Researcher: The target is the YjcQ protein from Bacillales.

Target sequence: MISNVKKYIDQDDRYTALIKKVHKNPYIEAKDLLENISENDLTFYENAINQLTNEFIFVELTSQAGSTVESRVPKKIFIINPEVSDELDKIFS

Starting minibinder sequence: SEEEKRAVVERFRRALEELRRELGLEGEAARARLRAQAEYVLSVGEDYTAEEMAGVMDSFVDWLRRRLERLAREAAQ

Co-folded model of the target and the binder:
Amino acid sequence: MISNVKKYIDQDDRYTALIKKVHKNPYIEAKDLLENISENDLTFYENAINQLTNEFIFVELTSQAGSTVESRVPKKIFIINPEVSDELDKIFS
Amino acid sequence: SEEEKRAVVERFRRALEELRRELGLEGEAARARLRAQAEYVLSVGEDYTAEEMAGVMDSFVDWLRRRLERLAREAAQ
């Protein structure tokens, strides 16, 4: 299946929220994606990000966004798979 | 710099074309799909430095290779 995105949207509203957030905020950093998540939900969202990446719904990218020597670690960022993006436009329309 | 960004974009477009040829993806539909994917990545990354753009584009090419290889394995089953 080229996309299982509807399965996750139908499964849990937290998947829907996560997918919408990346869809509306391309290149969002992993830390910002998890911002303001309660401790009780943190494990769910971390696992959900990994699952959606493994399903090729999320694209995990890196950038060389270092500002100092100590902070030269590339940041992890996300976009929606371009092939899934059109499907999401229809689902959320 | 603009010159550095143009070089990164040219490298990215070349890498996508090489990937297309390596995987034997022929025809206008395949070319149009790759063009659309390139434009999507290029438009969202316009505010980045050349170094950031290079990282994003290199990682996207790696991701696309993994995606296409997985689709080929699934079609062979």

Modeller: All structures and outcomes here are computed predictions, and none has been tested by experiment.

Researcher: Would V44G+Y48F hurt the binder's grip on the target?

Modeller: No, it is predicted to improve the grip greatly. In the binder's second helix, glycine gives up most of valine's contact with target Y27. In the following loop, F48 settles against Y27, which the tyrosine only grazed. Binder R33 also gains a salt bridge to target E83. Removing valine may let the rings fit together better, though neither edit can be credited alone. This mutant becomes the current lead.

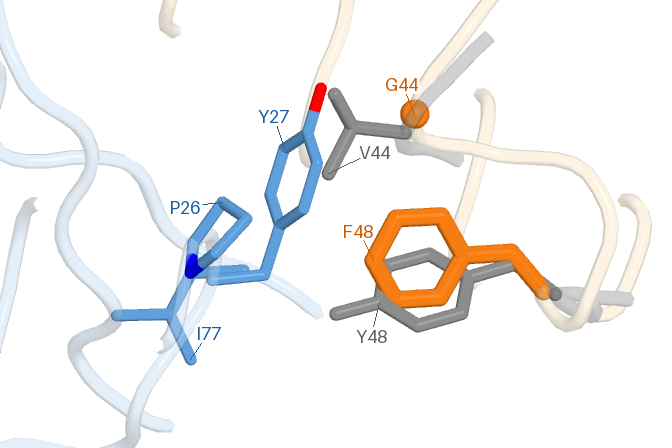
Binder edits V44G+Y48F near target P26, Y27 and I77, with old side chains in gray, new ones in orange and target residues in blue. These views use one predicted model apiece and draw its polar contacts as dashes; some don't hold up in repeat predictions, and the text doesn't count them.

Researcher: Might S59D+F60I be expected to bind more poorly?

Modeller: Yes, far poorer binding is expected. Both positions lie in the binder's third helix. D59 keeps serine's contacts with target L61 and T62 and adds a hydrogen bond to T62. But F60 spans target L61, I79 and P82, whereas isoleucine hardly reaches L61. Binder Q37, Y40 and E52 lose contacts too. The likely cost is an underfilled hydrophobic patch, although the aspartate may contribute.

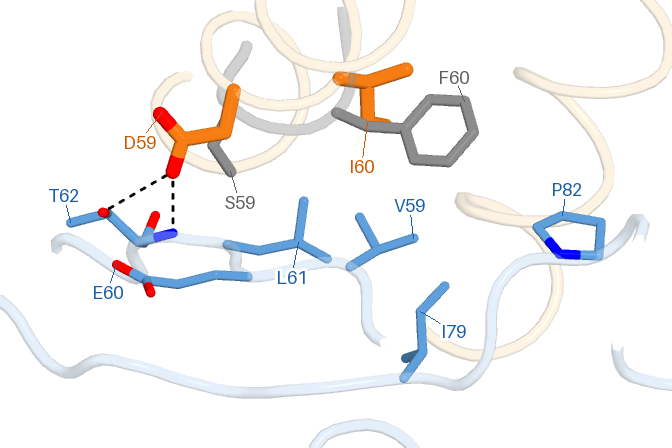
Binder edits S59D+F60I beside target V59, L61, T62, I79 and P82.

Researcher: Does F48W+R67I reduce how well the binder holds on?

Modeller: Yes, the predicted hold is much reduced. Tryptophan still meets target Y27, and I67, in the third helix, keeps arginine's contact with target F56 while adding target M1. Binder E52 loses target S63, but these small changes do not explain so large a drop.

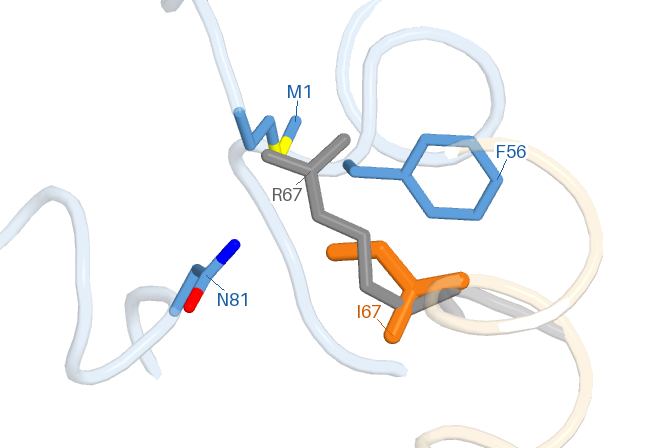
Binder edit R67I with target M1, F56 and N81.

Researcher: Tell me whether Y40D+V41I binds better or worse than the current lead.

Modeller: Worse, by prediction. Binder Y40, in the second helix, covers target I79 and P82 and hydrogen bonds to the backbone of target I80. Aspartate makes no lasting contact and probably suits that nonpolar surface poorly. I41 trades a backbone hydrogen bond with target Y27 for packing against it, and the salt bridge to target E83 passes from binder R33 to R67.

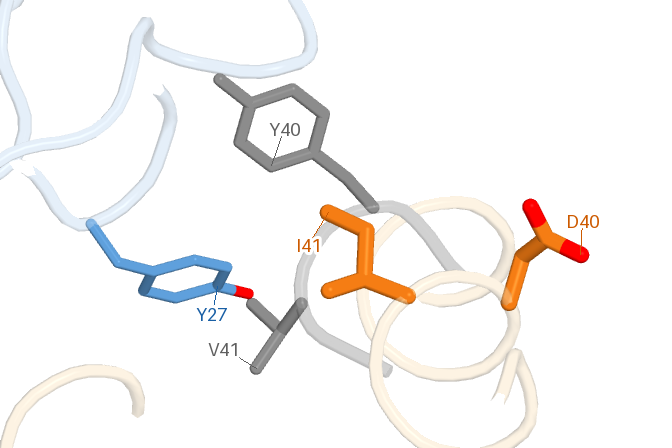
Binder edits Y40D+V41I near target Y27, with the old binder laid onto the new pose.

Researcher: Quick check on V41I+E52D: gain, loss, or wash?

Modeller: A predicted wash. I41 loses the backbone hydrogen bond to target Y27 and only brushes Y27 and I79. In the third helix, the shorter D52 exchanges contact with target S63 for a hydrogen bond to the backbone of target Q64. These changes may offset each other or simply matter little. The current lead stays.

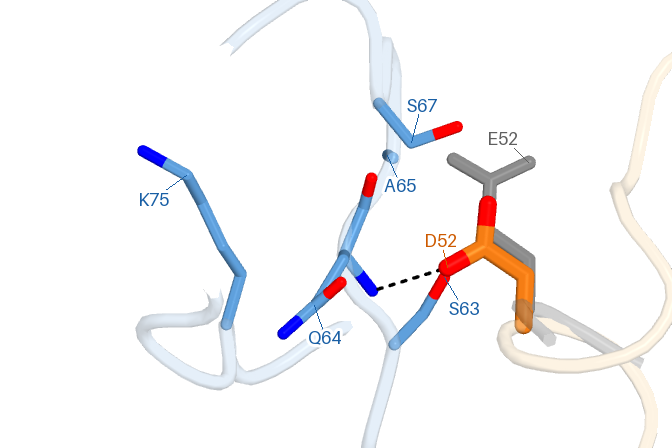
Binder edit E52D beside target S63, Q64 and A65.

Researcher: Would Q37I+F48W weaken the grip?

Modeller: Yes, weaker binding is predicted. In the second helix, isoleucine keeps glutamine's contact with target P82 but cannot supply its hydrogen bond to target E83. W48 still rests on target Y27, and binder E52 again loses target S63. Both mutants containing W48 fare poorly, which hints that the ring is too bulky, but neither isolates it.

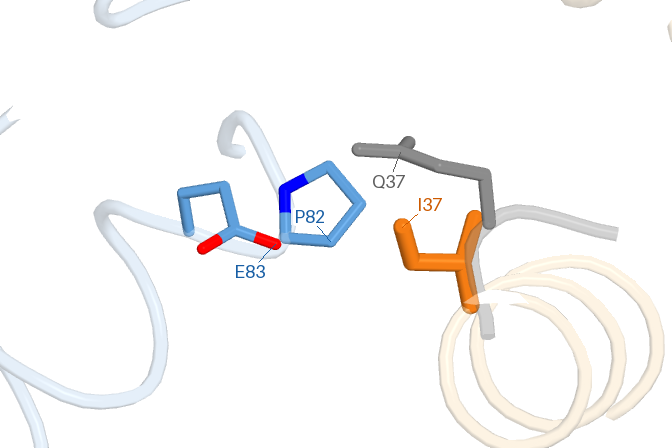
Binder edit Q37I with target P82 and E83.

Researcher: Might R33T+F60Y bind the target more poorly?

Modeller: Yes, much poorer binding is expected. Threonine removes the second helix's salt bridge to target E83. Y60 keeps target L61 but loses I79 and P82, the binder shifts on the target, and binder E52 leaves target S63. A hydroxyl may be hard to accommodate in that hydrophobic patch, though the lost charge pair could matter as well.

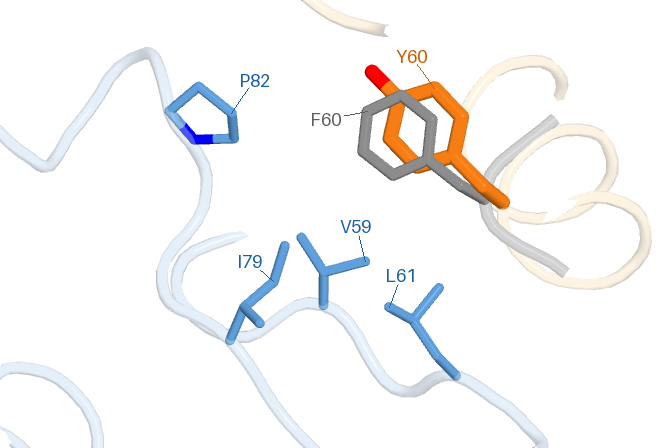
Binder edit F60Y among target V59, L61, I79 and P82.

Researcher: Does Y40F+F48A loosen the binder's hold?

Modeller: Yes, the modelled hold is far weaker. F40 still covers target I79 and P82 but has no hydroxyl to bond with the backbone of target I80. A48 falls short of target Y27, and binder E52 loses target S63. New contacts from binder S59 to target T62 and binder R67 to target E83 evidently do not compensate. Losing the hydroxyl and the loop's bulk together may be the problem.

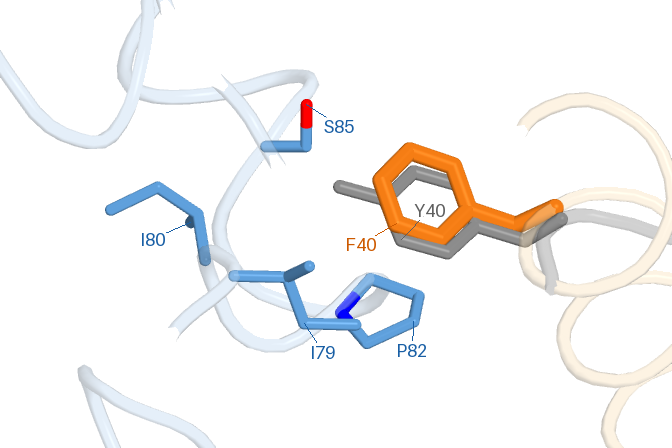
Binder edit Y40F near target I79, I80, P82 and S85.

Researcher: Tell me whether V56I+R67Y leaves binding better or worse.

Modeller: Better, according to the prediction. In the third helix, I56 keeps the backbone-to-backbone hydrogen bond with target T62, and its longer side chain reaches target Y27, S63 and I77. Y67 retains arginine's contact with target F56 and adds packing and hydrogen bonds with target N81 and E83. Binder R66 also meets F56, while binder Y40 loses its hydrogen bond. Both edits plausibly fill unused space, and both carry forward into the current lead.

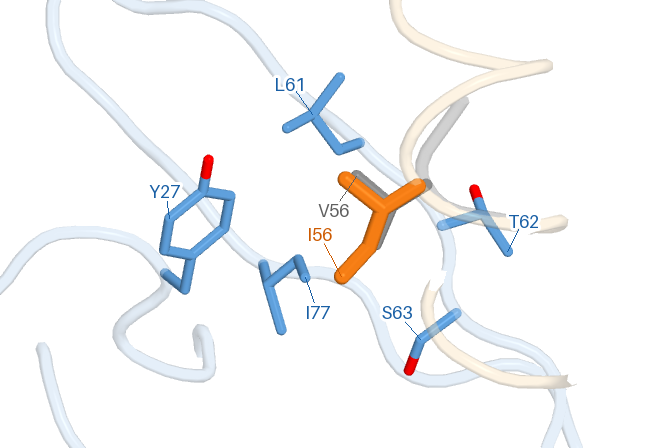
Binder edit V56I with target Y27, L61, T62, S63 and I77.

Researcher: E52R+F60S: gain, loss, or wash?

Modeller: A computed loss. Binder F60 now contacts target V59, L61, I79 and P82, and serine leaves only a faint touch on L61. R52 skims target Y27, S63 and I77, where glutamate sat against S63. Binder I56 also loses S63, though binder S59 gains target T62. Removing the ring from the hydrophobic patch again seems the likeliest cause.

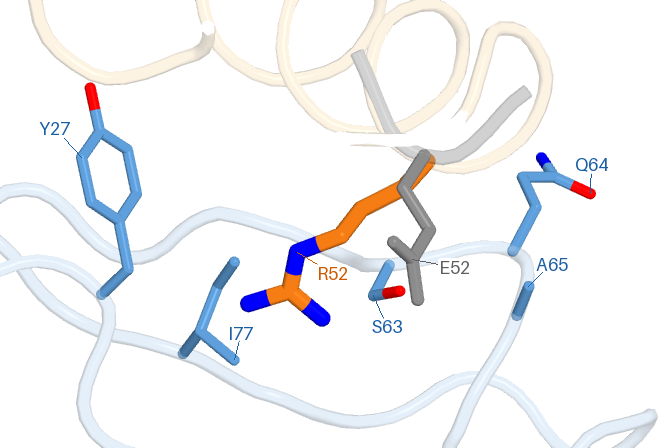
Binder edit E52R near target Y27, S63, Q64 and I77.

Researcher: Would F60N+R70F hurt the grip?

Modeller: Yes, it is predicted to weaken binding. Asparagine keeps only target L61 from the patch that phenylalanine covers, and binder I56 loses target Y27. Late in the third helix, F70 lies against target F56, as arginine did. That points toward position 60, where a small polar amide is probably a poor substitute for a broad nonpolar ring.

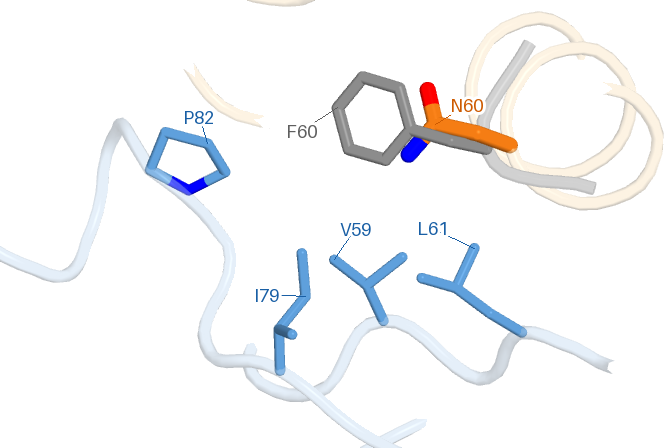
Binder edit F60N among target V59, L61, I79 and P82.

Researcher: Might G45A+S59T be expected to bind more poorly?

Modeller: No, predicted binding is similar. Position 45, in the second helix, only grazes target Y27 as either residue. T59 preserves serine's contact with target L61 and its hydrogen bond to the backbone of target T62, and adds packing against T62. Binder Y67 loses its hydrogen bond to target N81. Neither edit is kept.

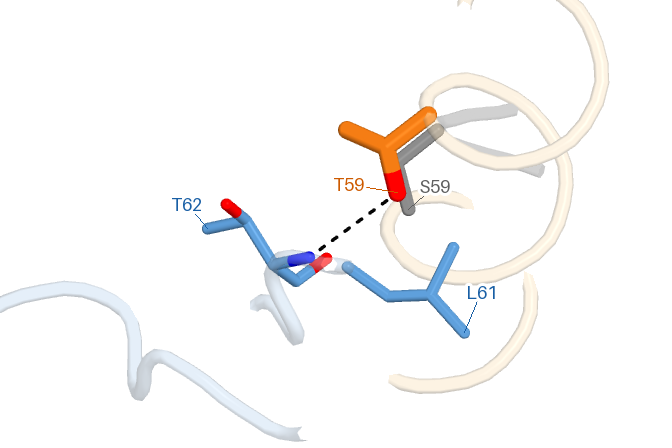
Binder edit S59T beside target L61 and T62.

Researcher: Does S59T+E69R reduce the hold?

Modeller: No, the computed hold is about the same. Threonine again adds contact with target T62, and binder Y67 picks up target M1. Position 69, in the third helix, has no stable contact with either charge. Serine and threonine look interchangeable at 59, presumably because both offer a small hydroxyl side chain. The current lead is unchanged.

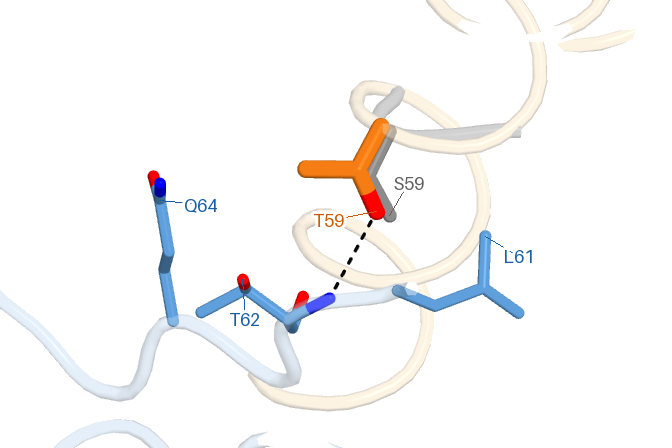
Binder edit S59T with target L61, T62 and Q64.

Researcher: Is F48I+W63Y better or worse than the current lead?

Modeller: Neither; predicted binding looks about equal, so the edits are dropped. In the third helix, Y63 keeps tryptophan's contacts with target F56 and V59 and hydrogen bonds to target N81, which tryptophan leaned against. Binder Q37 gains a bond to N81 as binder Y67 loses one. I48 lets go of target Y27, binder V41 loses its bond to Y27, and binder F60 loses target V59. The ring at 48 thus seems dispensable in this setting.

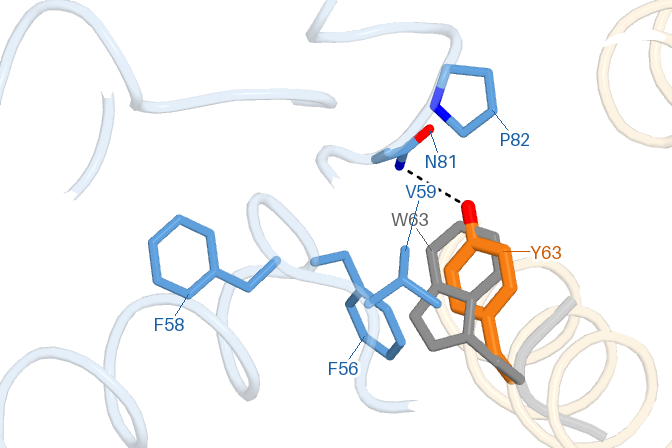
Binder edit W63Y near target F56, V59 and N81.

Researcher: Quick check on G44A+E51R: gain, loss, or wash?

Modeller: A wash in the prediction. Alanine's methyl group makes fuller contact with target Y27 than glycine does. Early in the third helix, E51 rests against target Q64, whereas arginine only brushes Q64 and A65. A small gain may cancel a small loss, or both sites may be tolerant. The current lead stands.

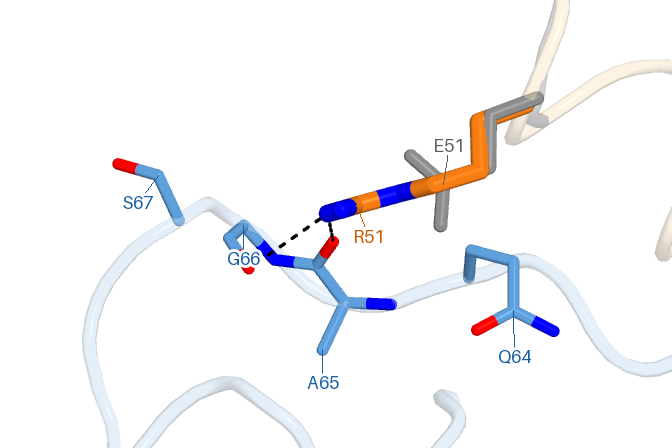
Binder edit E51R beside target Q64, A65, G66 and S67.

Researcher: Would Q37M+F48Y hurt the binder's grip?

Modeller: No, binding is expected to hold steady. Methionine lies against target E83, giving up glutamine's hydrogen bond there and its contact with target P82. Y48 meets target Y27 as phenylalanine does. Binder Y40 regains its bond to target I80, while binder Y67 loses its bond to target N81. Neither edit is kept, but the result suggests that either ring can serve at 48.

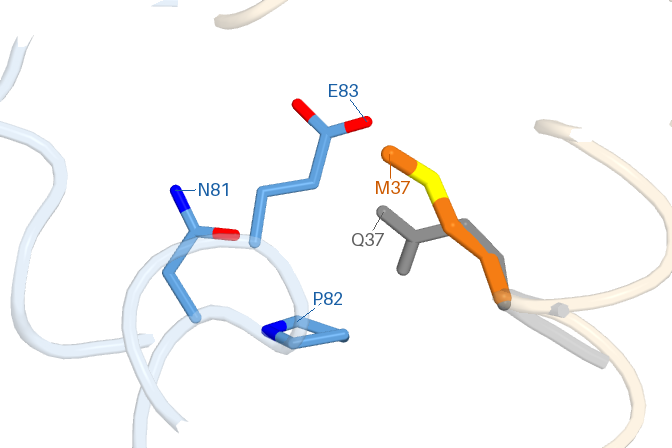
Binder edit Q37M with target N81, P82 and E83.

Researcher: Might Y40H+G44D+G45A+A72Q bind more poorly?

Modeller: No, it is predicted to bind better, and it becomes the current lead. Where glycine hardly reached target Y27, D44 both lies against it and hydrogen bonds to it. H40 keeps target P82 but gives up I79. A45 loses a faint touch on Y27, and position 72 stays out of contact. Binder V41 loses its bond to Y27, and binder E52 and I56 leave target S63. A carboxylate suits a tyrosine hydroxyl, so D44 is a plausible contributor, but the four edits cannot be separated.

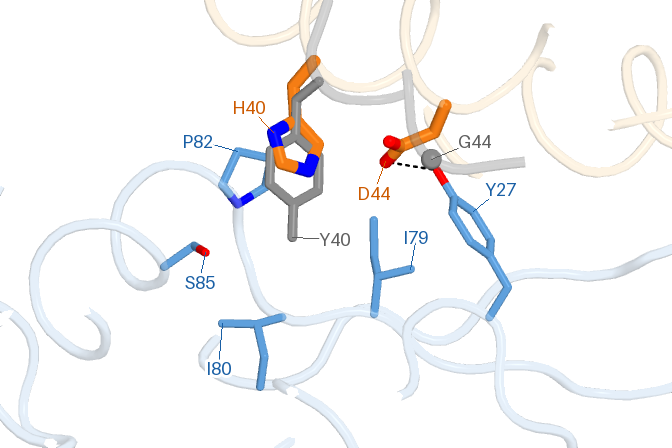
Binder edits Y40H+G44D near target Y27, I79, I80 and P82.

Researcher: Which design is best overall?

Modeller: That last mutant, which is predicted to bind far better than the starting design and differs from it by Y40H+V44D+G45A+Y48F+V56I+R67Y+A72Q.

Final sequence: SEEEKRAVVERFRRALEELRRELGLEGEAARARLRAQAEHVLSDAEDFTAEEMAGIMDSFVDWLRRYLERLQREAAQ

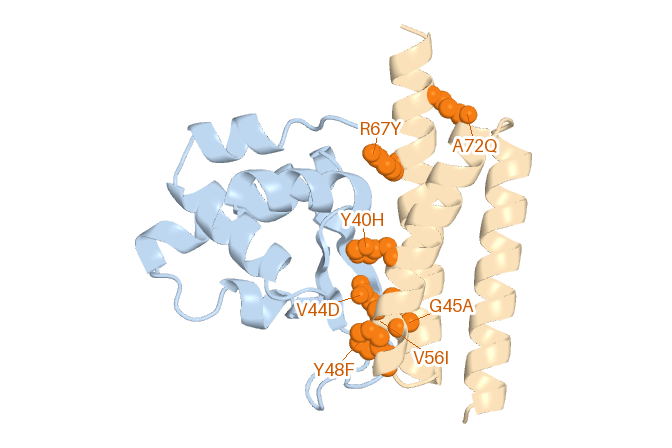
The whole final complex, with the target in pale blue, the binder in pale orange and side chains that differ from the start as orange spheres.

Researcher: What does this target want from a binder?

Modeller: The predictions favor a hydrophobic center with hydrogen bonds around it, although every preference is inferred from combined edits. On the binder's third helix, they favor phenylalanine at 60 against target L61 and P82, and isoleucine at 56 reaching target Y27 and I77. Serine or threonine at 59 bonds to the backbone of target T62. Tryptophan or tyrosine at 63 covers target F56 and V59, and tyrosine at 67 joins contact with F56 to hydrogen bonds with target N81 and E83.

On the second helix and loop, they favor R33 and Q37 facing target E83, with methionine tolerated at 37, and histidine or tyrosine at 40 over target P82. Target Y27 is well served by aspartate at 44 and phenylalanine at 48. Binder positions 45, 51 and 69 appear more forgiving.

Above all, the predictions argue against replacing binder F60, since every mutant with isoleucine, tyrosine, serine or asparagine there does worse. Less certainly, they also disfavor tryptophan or alanine at 48, aspartate at 40, threonine at 33, and isoleucine at 37 or 67.